An arginine, long and positively charged, lies on a strand of the target, an enterobactin esterase from Gammaproteobacteria. Around it are neighbouring strands and loops that offer a mixture of polar and hydrophobic side chains. What should a nanobody present to such a surface?

Target sequence: MLRTGSEEWWQTLQGPQCRAVDDAIEVTFWWRDPAGDETHSPRRRVWLYITGVTDHHQNARPQSLTRLPGTDAWSWRTTLSPTWRGSYCFIPSRP

Starting nanobody: EVQLVESGGGVVQPGGSLRLSCVASRIDIEYNFIAWYRQTPGNQRDWLATIDFLDHTIYADSVKGRFTVSRDNAKNTVYLQMNSLRPEDTALYYCRDIHYDYWGQGTLVTVSS

A model of the two together, with the target as the first chain:
């Protein structure tokens, strides 16, 4: 089995990972830091925008991913409606 | 609401061993990344180890070879086995769910004679 954050693991990722829970979909977002782990990357935030969840029209605060310590991987998990349709994007910040 | 509860802290002599537990509720650790941290007064929390849902582990250099993370999905629990303890391991130990960014309340470990 592949170690999370290995090159092989990144190559197998095909977007957010989804799992059905009750009457919702649990979604895990992943972003790869091109500068590497926290000892090499100055990045302190990776903002995630999701249609209808972090929508700027709703004056919602932006959500940042969390780095998996010791890796170049950033992630965050939330639940969405099974009927949710939209897009998402990542905005990596500088320090 | 999601909760992580650490336990198993206590007083142990140098060279001793201790096993900490992190029991989760309202989340299923089978699908989560759990990390262990520790904190001494006046300092930031230091990352120690992380375990993924496939039991792959990553350790900070300061604890490699002495600490081992494991989990028991049936008990929704993650463990930190600490061996060859030293006085500098004295700290408040926390577990954290990385994906949901939840922290436990901490359990105190004191290594002294």
């Amino acid at each position: 089995m592949l170690r999370t954050g290995s090159e092989e693991w990144w190559q197998t990722l095909q977007g957010p990972q989804c799992r059905a829970v009750d009457d919702a979909i649990e979604v895990t977002f992943w972003w790869r830091d091109p500068a590497g782990d926290e000892t090499h990357s100055p990045r302190r935030r990776v903002w995630l925008y999701i249609t209808g969840v972090t929508d700027h029209h709703q004056n919602a605060r932006p959500q940042s991913l969390t780095r998996l310590p010791g890796t170049d991987a950033w992630s965050w998990r939330t639940t969405l409606s099974p009927t949710w349709r939209g897009s998402y994007c990542f905005i990596p910040s500088r320090p | 609401e999601v909760q992580l509860v650490e336990s198993g802290g206590g007083v142990v002599q140098p060279g001793g061993s201790l096993r900490l537990s992190c029991v989760a509720s309202r989340i299923d650790i089978e699908y989560n990344f759990i990390a262990w941290y520790r904190q001494t007064p006046g300092n930031q929390r230091d990352w120690l180890a992380t375990i993924d849902f496939l039991d792959h582990t990553i350790y900070a250099d300061s604890v490699k070879g002495r600490f081992t993370v494991s989990r028991d999905n049936a008990k929704n629990t993650v463990y930190l086995q600490m061996n060859s303890l030293r006085p500098e391991d004295t700290a408040l130990y926390y577990c954290r769910d990385i994906h949901y960014d939840y922290w436990g309340q901490g359990t105190l470990v004191t290594v002294s004679s």

The structures here are modelled, so read every effect on binding as a prediction, with no measurement behind it. Residues are numbered sequentially along each chain, without an antibody numbering scheme. All swaps are in the binder, mostly in its binding loops, CDR1 to CDR3. Each mutant is made from the best design so far and compared with it. At the outset, the model cannot place the nanobody on the target with confidence.

## Mutant 1

What does Tyr31Phe, which removes a hydroxyl from CDR1, do?

Prediction: The modelled interaction is about the same. Neither version docks reliably, so there are no contacts to compare, and the starting design stays.

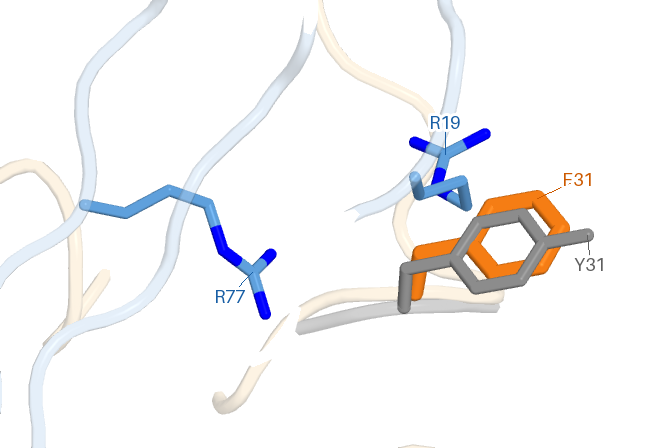
Tyr31Phe with target Arg19 and Arg77; in all close-ups the old side chain is gray, the new one orange and the target's residues blue. The close-ups each come from a single predicted structure, whose polar contacts are dashed; the text counts only contacts that most of the models share.

## Mutant 2

What happens when Ile98Tyr puts an aromatic ring into CDR3?

Prediction: Predicted binding is weaker. The nanobody's position is uncertain before and after, so contacts cannot tell us why. The binder keeps Ile98.

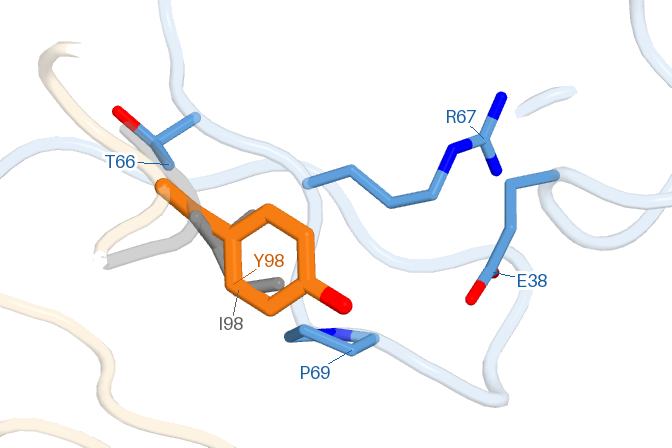
Ile98Tyr with target Glu38, Thr66, Arg67 and Pro69, the old binder laid onto the new pose.

## Mutant 3

How does CDR2 respond to Phe53Tyr + Leu54Tyr?

Prediction: The modelled interaction gets stronger. The nanobody now settles into a credible position, with its Tyr53 hydrogen bonding to target Arg77 and its Tyr54 resting against target Met1. Tyrosine offers both a ring for packing and a hydroxyl for hydrogen bonding, which plausibly suits this mixed surface. The swaps arrive together, so this mutant cannot divide the credit. Both are carried forward.

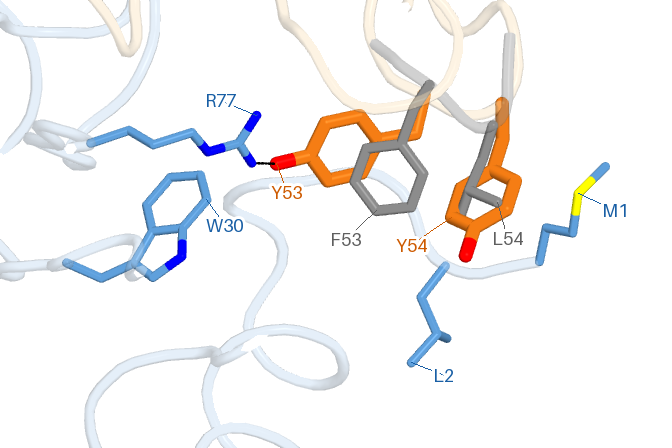
Phe53Tyr + Leu54Tyr with target Met1, Leu2, Trp30 and Arg77.

## Mutant 4

What about another tyrosine, through His99Tyr in CDR3?

Prediction: Predicted binding is far weaker. The binder's His99 lies against target Thr28, Trp30 and Arg77, hydrogen bonds to Ser75, and pairs backbone to backbone with Arg77. With tyrosine there, the model no longer finds a dependable placement. The larger ring probably fits this close setting poorly and cannot reproduce histidine's hydrogen bonding. His99 stays.

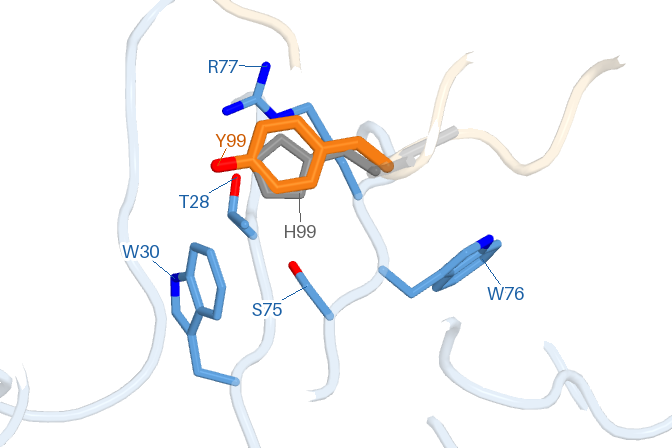
His99Tyr with target Thr28, Trp30, Ser75, Trp76 and Arg77.

## Mutant 5

What follows when Asn32Asp gives CDR1 a negative charge?

Prediction: The modelled interaction gets stronger. The binder's Asn32 makes a hydrogen bond to target Arg77, and Asp32 turns that contact into a salt bridge. The two side chains have nearly the same shape, so the gain most likely comes from pairing opposite charges. Asp32 joins the best design so far.

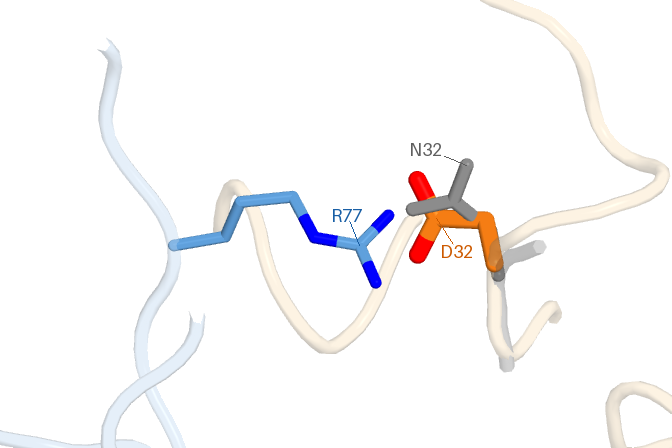
Asn32Asp with target Arg77.

## Mutant 6

With Asp32 next door, what does Tyr31Phe do?

Prediction: Predicted binding is essentially unchanged. Either ring leans on target Arg19, while the binder's backbone at this position hydrogen bonds to target Arg77. Neither contact appears to need the hydroxyl. With nothing gained, Tyr31 is retained.

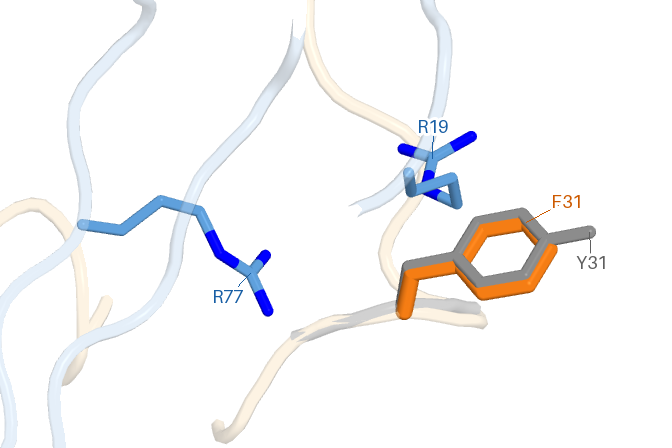
Tyr31Phe with target Arg19 and Arg77.

## Mutant 7

How does His56Ile, a polar ring exchanged for a branched hydrocarbon in CDR2, fare?

Prediction: The modelled interaction holds about level. The binder's His56 packs against target Met1, whereas isoleucine only grazes Met1 and Arg3. That packing seems to contribute little at this stage. His56 remains.

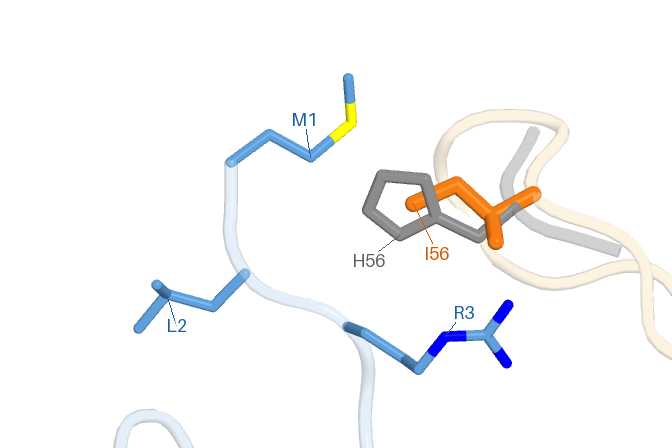
His56Ile with target Met1, Leu2 and Arg3.

## Mutant 8

What comes of Asp52Leu, which removes a charge from CDR2?

Prediction: Predicted binding is far stronger. The binder's Asp52 hydrogen bonds to target Thr4, while Leu52 instead packs against target Leu68. Binder Thr50 and Ile58 also close in on Leu68, and His56 loses its packing with target Met1.

A carboxylate is costly to bury beside a hydrophobic side chain. Leucine probably removes that cost and lets a nonpolar cluster form around Leu68, outweighing the lost hydrogen bond. Leu52 is carried forward.

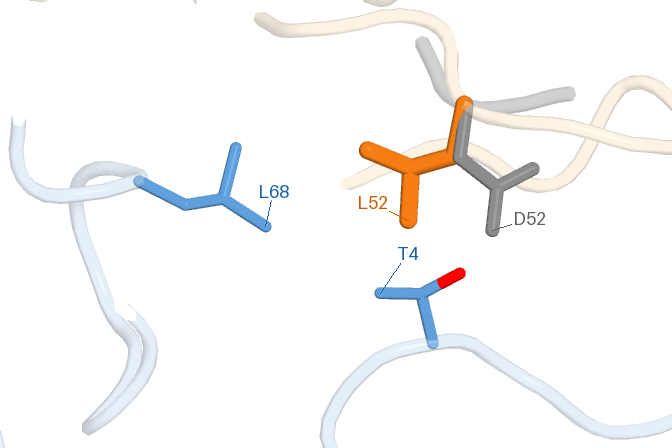
Asp52Leu with target Thr4 and Leu68.

## Mutant 9

Now that Leu52 is present, how does Tyr31Phe compare?

Prediction: Again, the modelled interaction hardly moves. Phenylalanine preserves both the packing on target Arg19 and the backbone hydrogen bond to target Arg77. The hydroxyl still looks dispensable, and the design keeps Tyr31.

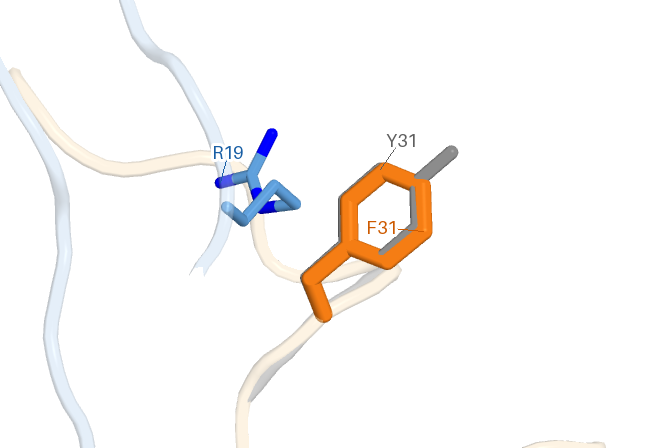
Tyr31Phe with target Arg19.

## Mutant 10

What happens if Tyr54Leu restores the starting residue at this CDR2 position?

Prediction: The modelled interaction gets weaker. Both side chains lie against target Met1, so the contacts alone do not explain the difference. A broad ring may simply make a better surface for methionine's sulfur-containing chain. This mutant isolates half of the earlier double swap and shows that Tyr54 contributes in the present design, so it stays.

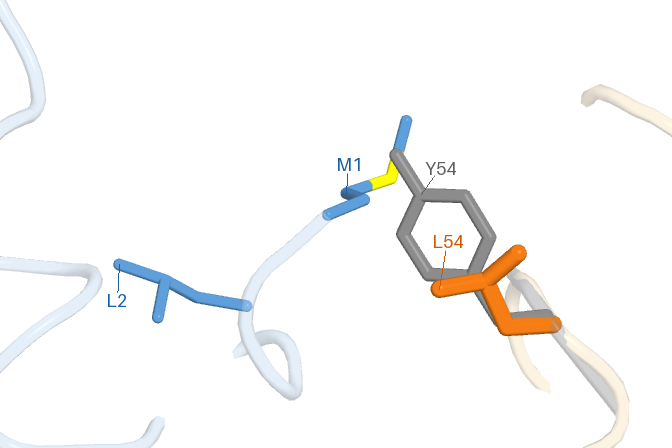
Tyr54Leu with target Met1 and Leu2.

## Mutant 11

And Tyr31Ser, which keeps a hydroxyl but drops the ring?

Prediction: Predicted binding is weaker. Serine hydrogen bonds to target Arg19 where tyrosine packs against it, and the backbone bond to target Arg77 survives. Binder Ile98 also gains contact with target Thr66, but the new contacts do not make up the loss. Since phenylalanine is tolerated here and serine does worse, the ring is probably what counts, as a flat surface for the arginine to lie on. Tyr31 is kept.

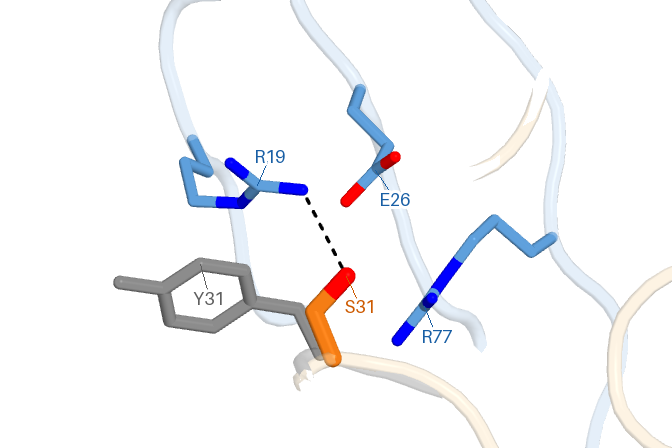
Tyr31Ser with target Arg19, Glu26 and Arg77.

## Mutant 12

What is the effect of Thr50Ile + Arg96Ser, in CDR2 and CDR3?

Prediction: The modelled interaction gets far weaker. Beforehand, binder Thr50 sits against target Leu68 and binder Arg96 only brushes target Thr66. Afterwards, the nanobody has no reliable position. Isoleucine might crowd the cluster around Leu68, or Arg96 might support the shape of its own loop, but the pair does not reveal which swap is responsible. Neither is adopted.

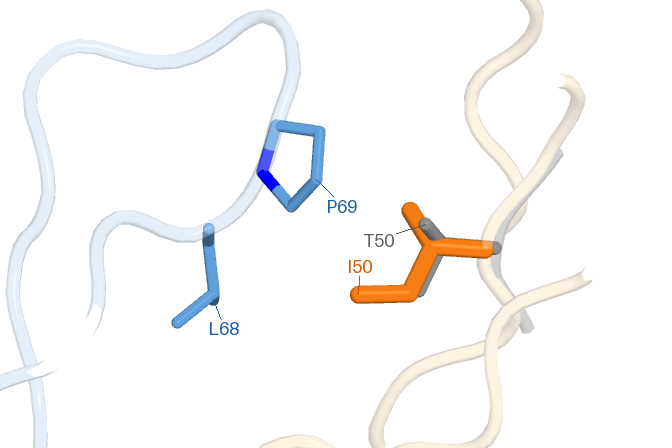
Thr50Ile with target Leu68 and Pro69.

## Mutant 13

What does Asp32Leu, an acid-to-leucine swap in CDR1, bring?

Prediction: Predicted binding is far weaker. The salt bridge from binder Asp32 to target Arg77 disappears, and so does any trustworthy placement. Leucine can neither balance the arginine's charge nor hydrogen bond with it. The swap that pays off beside Leu68 therefore seems badly suited to a charged partner. Asp32 stays.

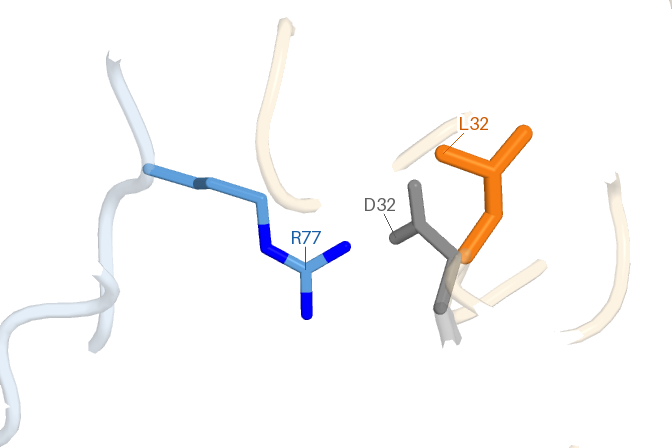
Asp32Leu with target Arg77.

## Mutant 14

What if Asp28Lys reverses a charge earlier in CDR1?

Prediction: There is no real change in predicted binding. The binder's Asp28 makes only a glancing contact with target Arg19, and lysine has no lasting partner on the target. Charge probably matters little this far out on the rim. The design retains Asp28.

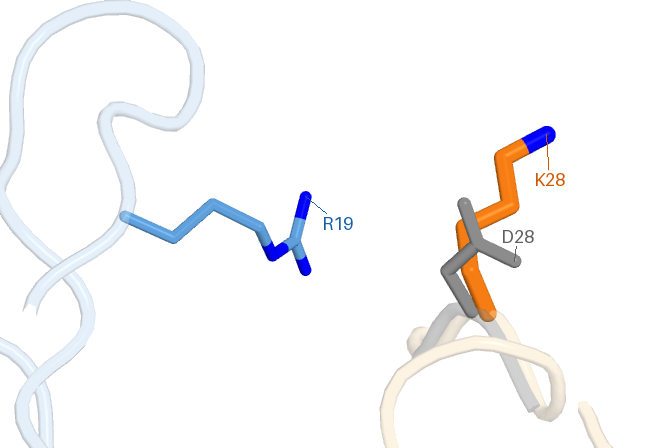
Asp28Lys with target Arg19.

## Mutant 15

How does Ile98Phe, a ring with no hydroxyl, behave in CDR3?

Prediction: The modelled interaction gets weaker. The binder's Ile98 lightly touches target Thr66, Arg67, Leu68, Pro69 and Ser75, and phenylalanine presses more closely on all of these except Pro69. Binder Tyr100 gains packing on target Glu26, but binder Thr50 loses its contact with Leu68.

Closer packing at one position need not help the whole interface. Tyrosine also does worse here in the starting design, so a bulky ring may fit poorly, in this case unsettling the Leu68 cluster. Ile98 remains.

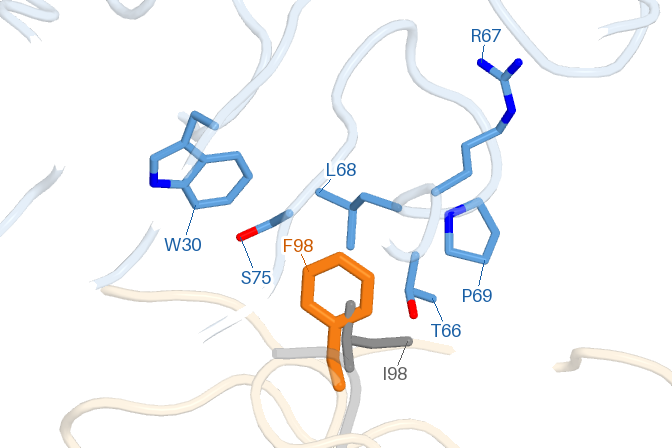
Ile98Phe with target Trp30, Thr66, Arg67, Leu68, Pro69 and Ser75.

## Mutant 16

Where does Asp28Tyr + Tyr100Phe, in CDR1 and CDR3, lead?

Prediction: Predicted binding is far weaker. Before the swaps, binder Asp28 skims target Arg19, while binder Tyr100 hydrogen bonds to target Glu26 and packs against Arg77. The mutant cannot be placed with confidence. Losing the hydroxyl that can bond to Glu26 is a plausible cause, particularly as position 28 tolerates lysine. Tyrosine at 28 could do its own harm, however, and neither swap is tested alone. Both are dropped.

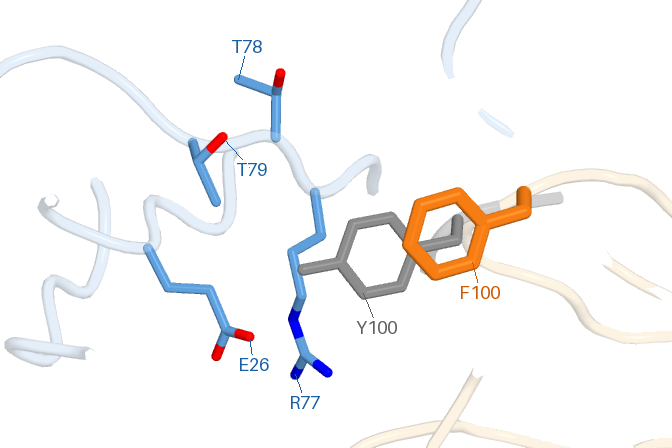
Tyr100Phe with target Glu26, Arg77, Thr78 and Thr79.

## Mutant 17

What results when Phe33Leu trims a hydrophobic side chain in CDR1?

Prediction: The modelled interaction gets stronger. The binder's Phe33 packs against target Thr4, Trp30 and Leu68, and leucine keeps only the Leu68 contact. Elsewhere, the binder's framework residue Trp47 meets target Gly70, its His56 hydrogen bonds to the backbone of target Met1, and its Ile98 packs against target Thr66. Binder Ile58 lets go of Leu68.

The smaller side chain may let the surrounding surfaces seat more comfortably. Leu33 enters the best design so far.

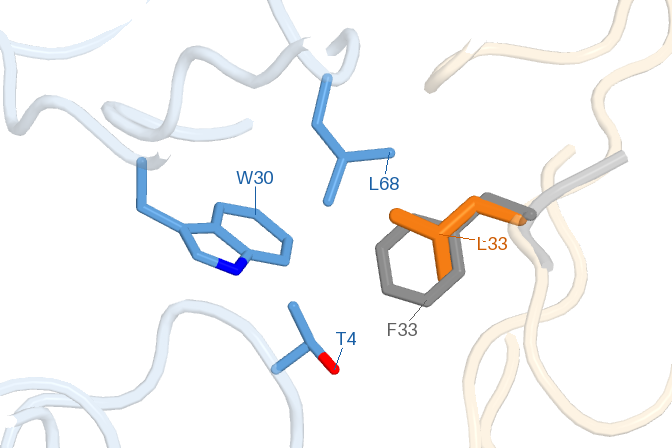
Phe33Leu with target Thr4, Trp30 and Leu68.

## Mutant 18

With Leu33 alongside, what does Asp32Leu do?

Prediction: Once more, predicted binding is far weaker. The nanobody keeps a defined position this time, but its Leu32 scarcely reaches target Arg77 and the salt bridge is gone. Binder His56 also loses its hydrogen bond to target Met1. New packing by binder Ile58 on target Gly70, and by Ile98 on target Pro69, does not compensate. Aspartate beats both asparagine and leucine here, which points to the value of its charge. Asp32 is kept.

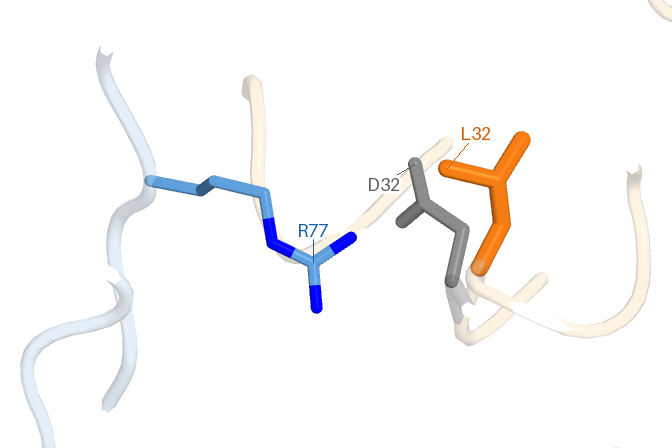
Asp32Leu with target Arg77.

## What the target wants

The best design overall is mutant 17, carrying Asn32Asp + Phe33Leu + Asp52Leu + Phe53Tyr + Leu54Tyr. Its predicted binding is far stronger than the starting nanobody's, and its interface is modelled with confidence.

Final nanobody: EVQLVESGGGVVQPGGSLRLSCVASRIDIEYDLIAWYRQTPGNQRDWLATILYYDHTIYADSVKGRFTVSRDNAKNTVYLQMNSLRPEDTALYYCRDIHYDYWGQGTLVTVSS

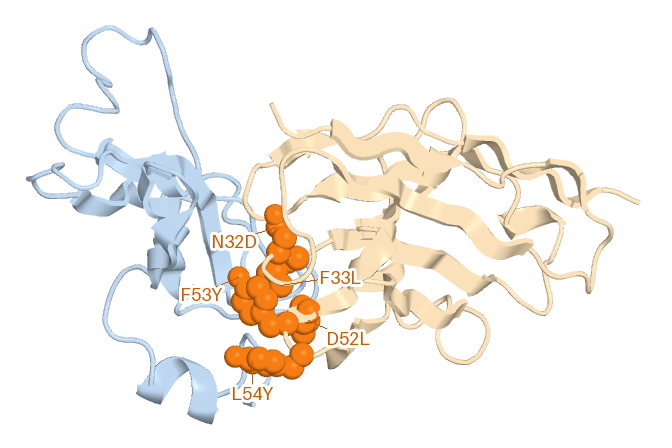
The final complex, with the target pale blue, the binder pale orange and the side chains that differ from the start as orange spheres.

Around target Arg77, the predictions favor a negative charge supported by polar rings. Binder Asp32 supplies the salt bridge, and Tyr53 hydrogen bonds to the arginine while packing against target Trp30. Binder His99 fits against Thr28, Trp30 and Arg77, bonding to Ser75 and Arg77. Binder Tyr100 lies on the arginine and bonds to target Glu26, though its own contribution is not isolated.

Around target Leu68, they favor moderately sized, uncharged side chains: binder Leu33, Leu52 and Ile98, together with Thr50. Toward the edges, they favor aromatic rings, with tyrosine or phenylalanine at binder position 31 against target Arg19, and tyrosine at 54 against target Met1. Binder positions 28 and 56 tolerate the single swaps tried.

The predictions argue against leucine at binder position 32, aspartate at 52, tyrosine at 99, bulky rings at 33 or 98, and giving up the rings at 31 or 54. They favor a binder that answers Arg77 with charge and hydrogen bonds, and covers Leu68 without crowding it.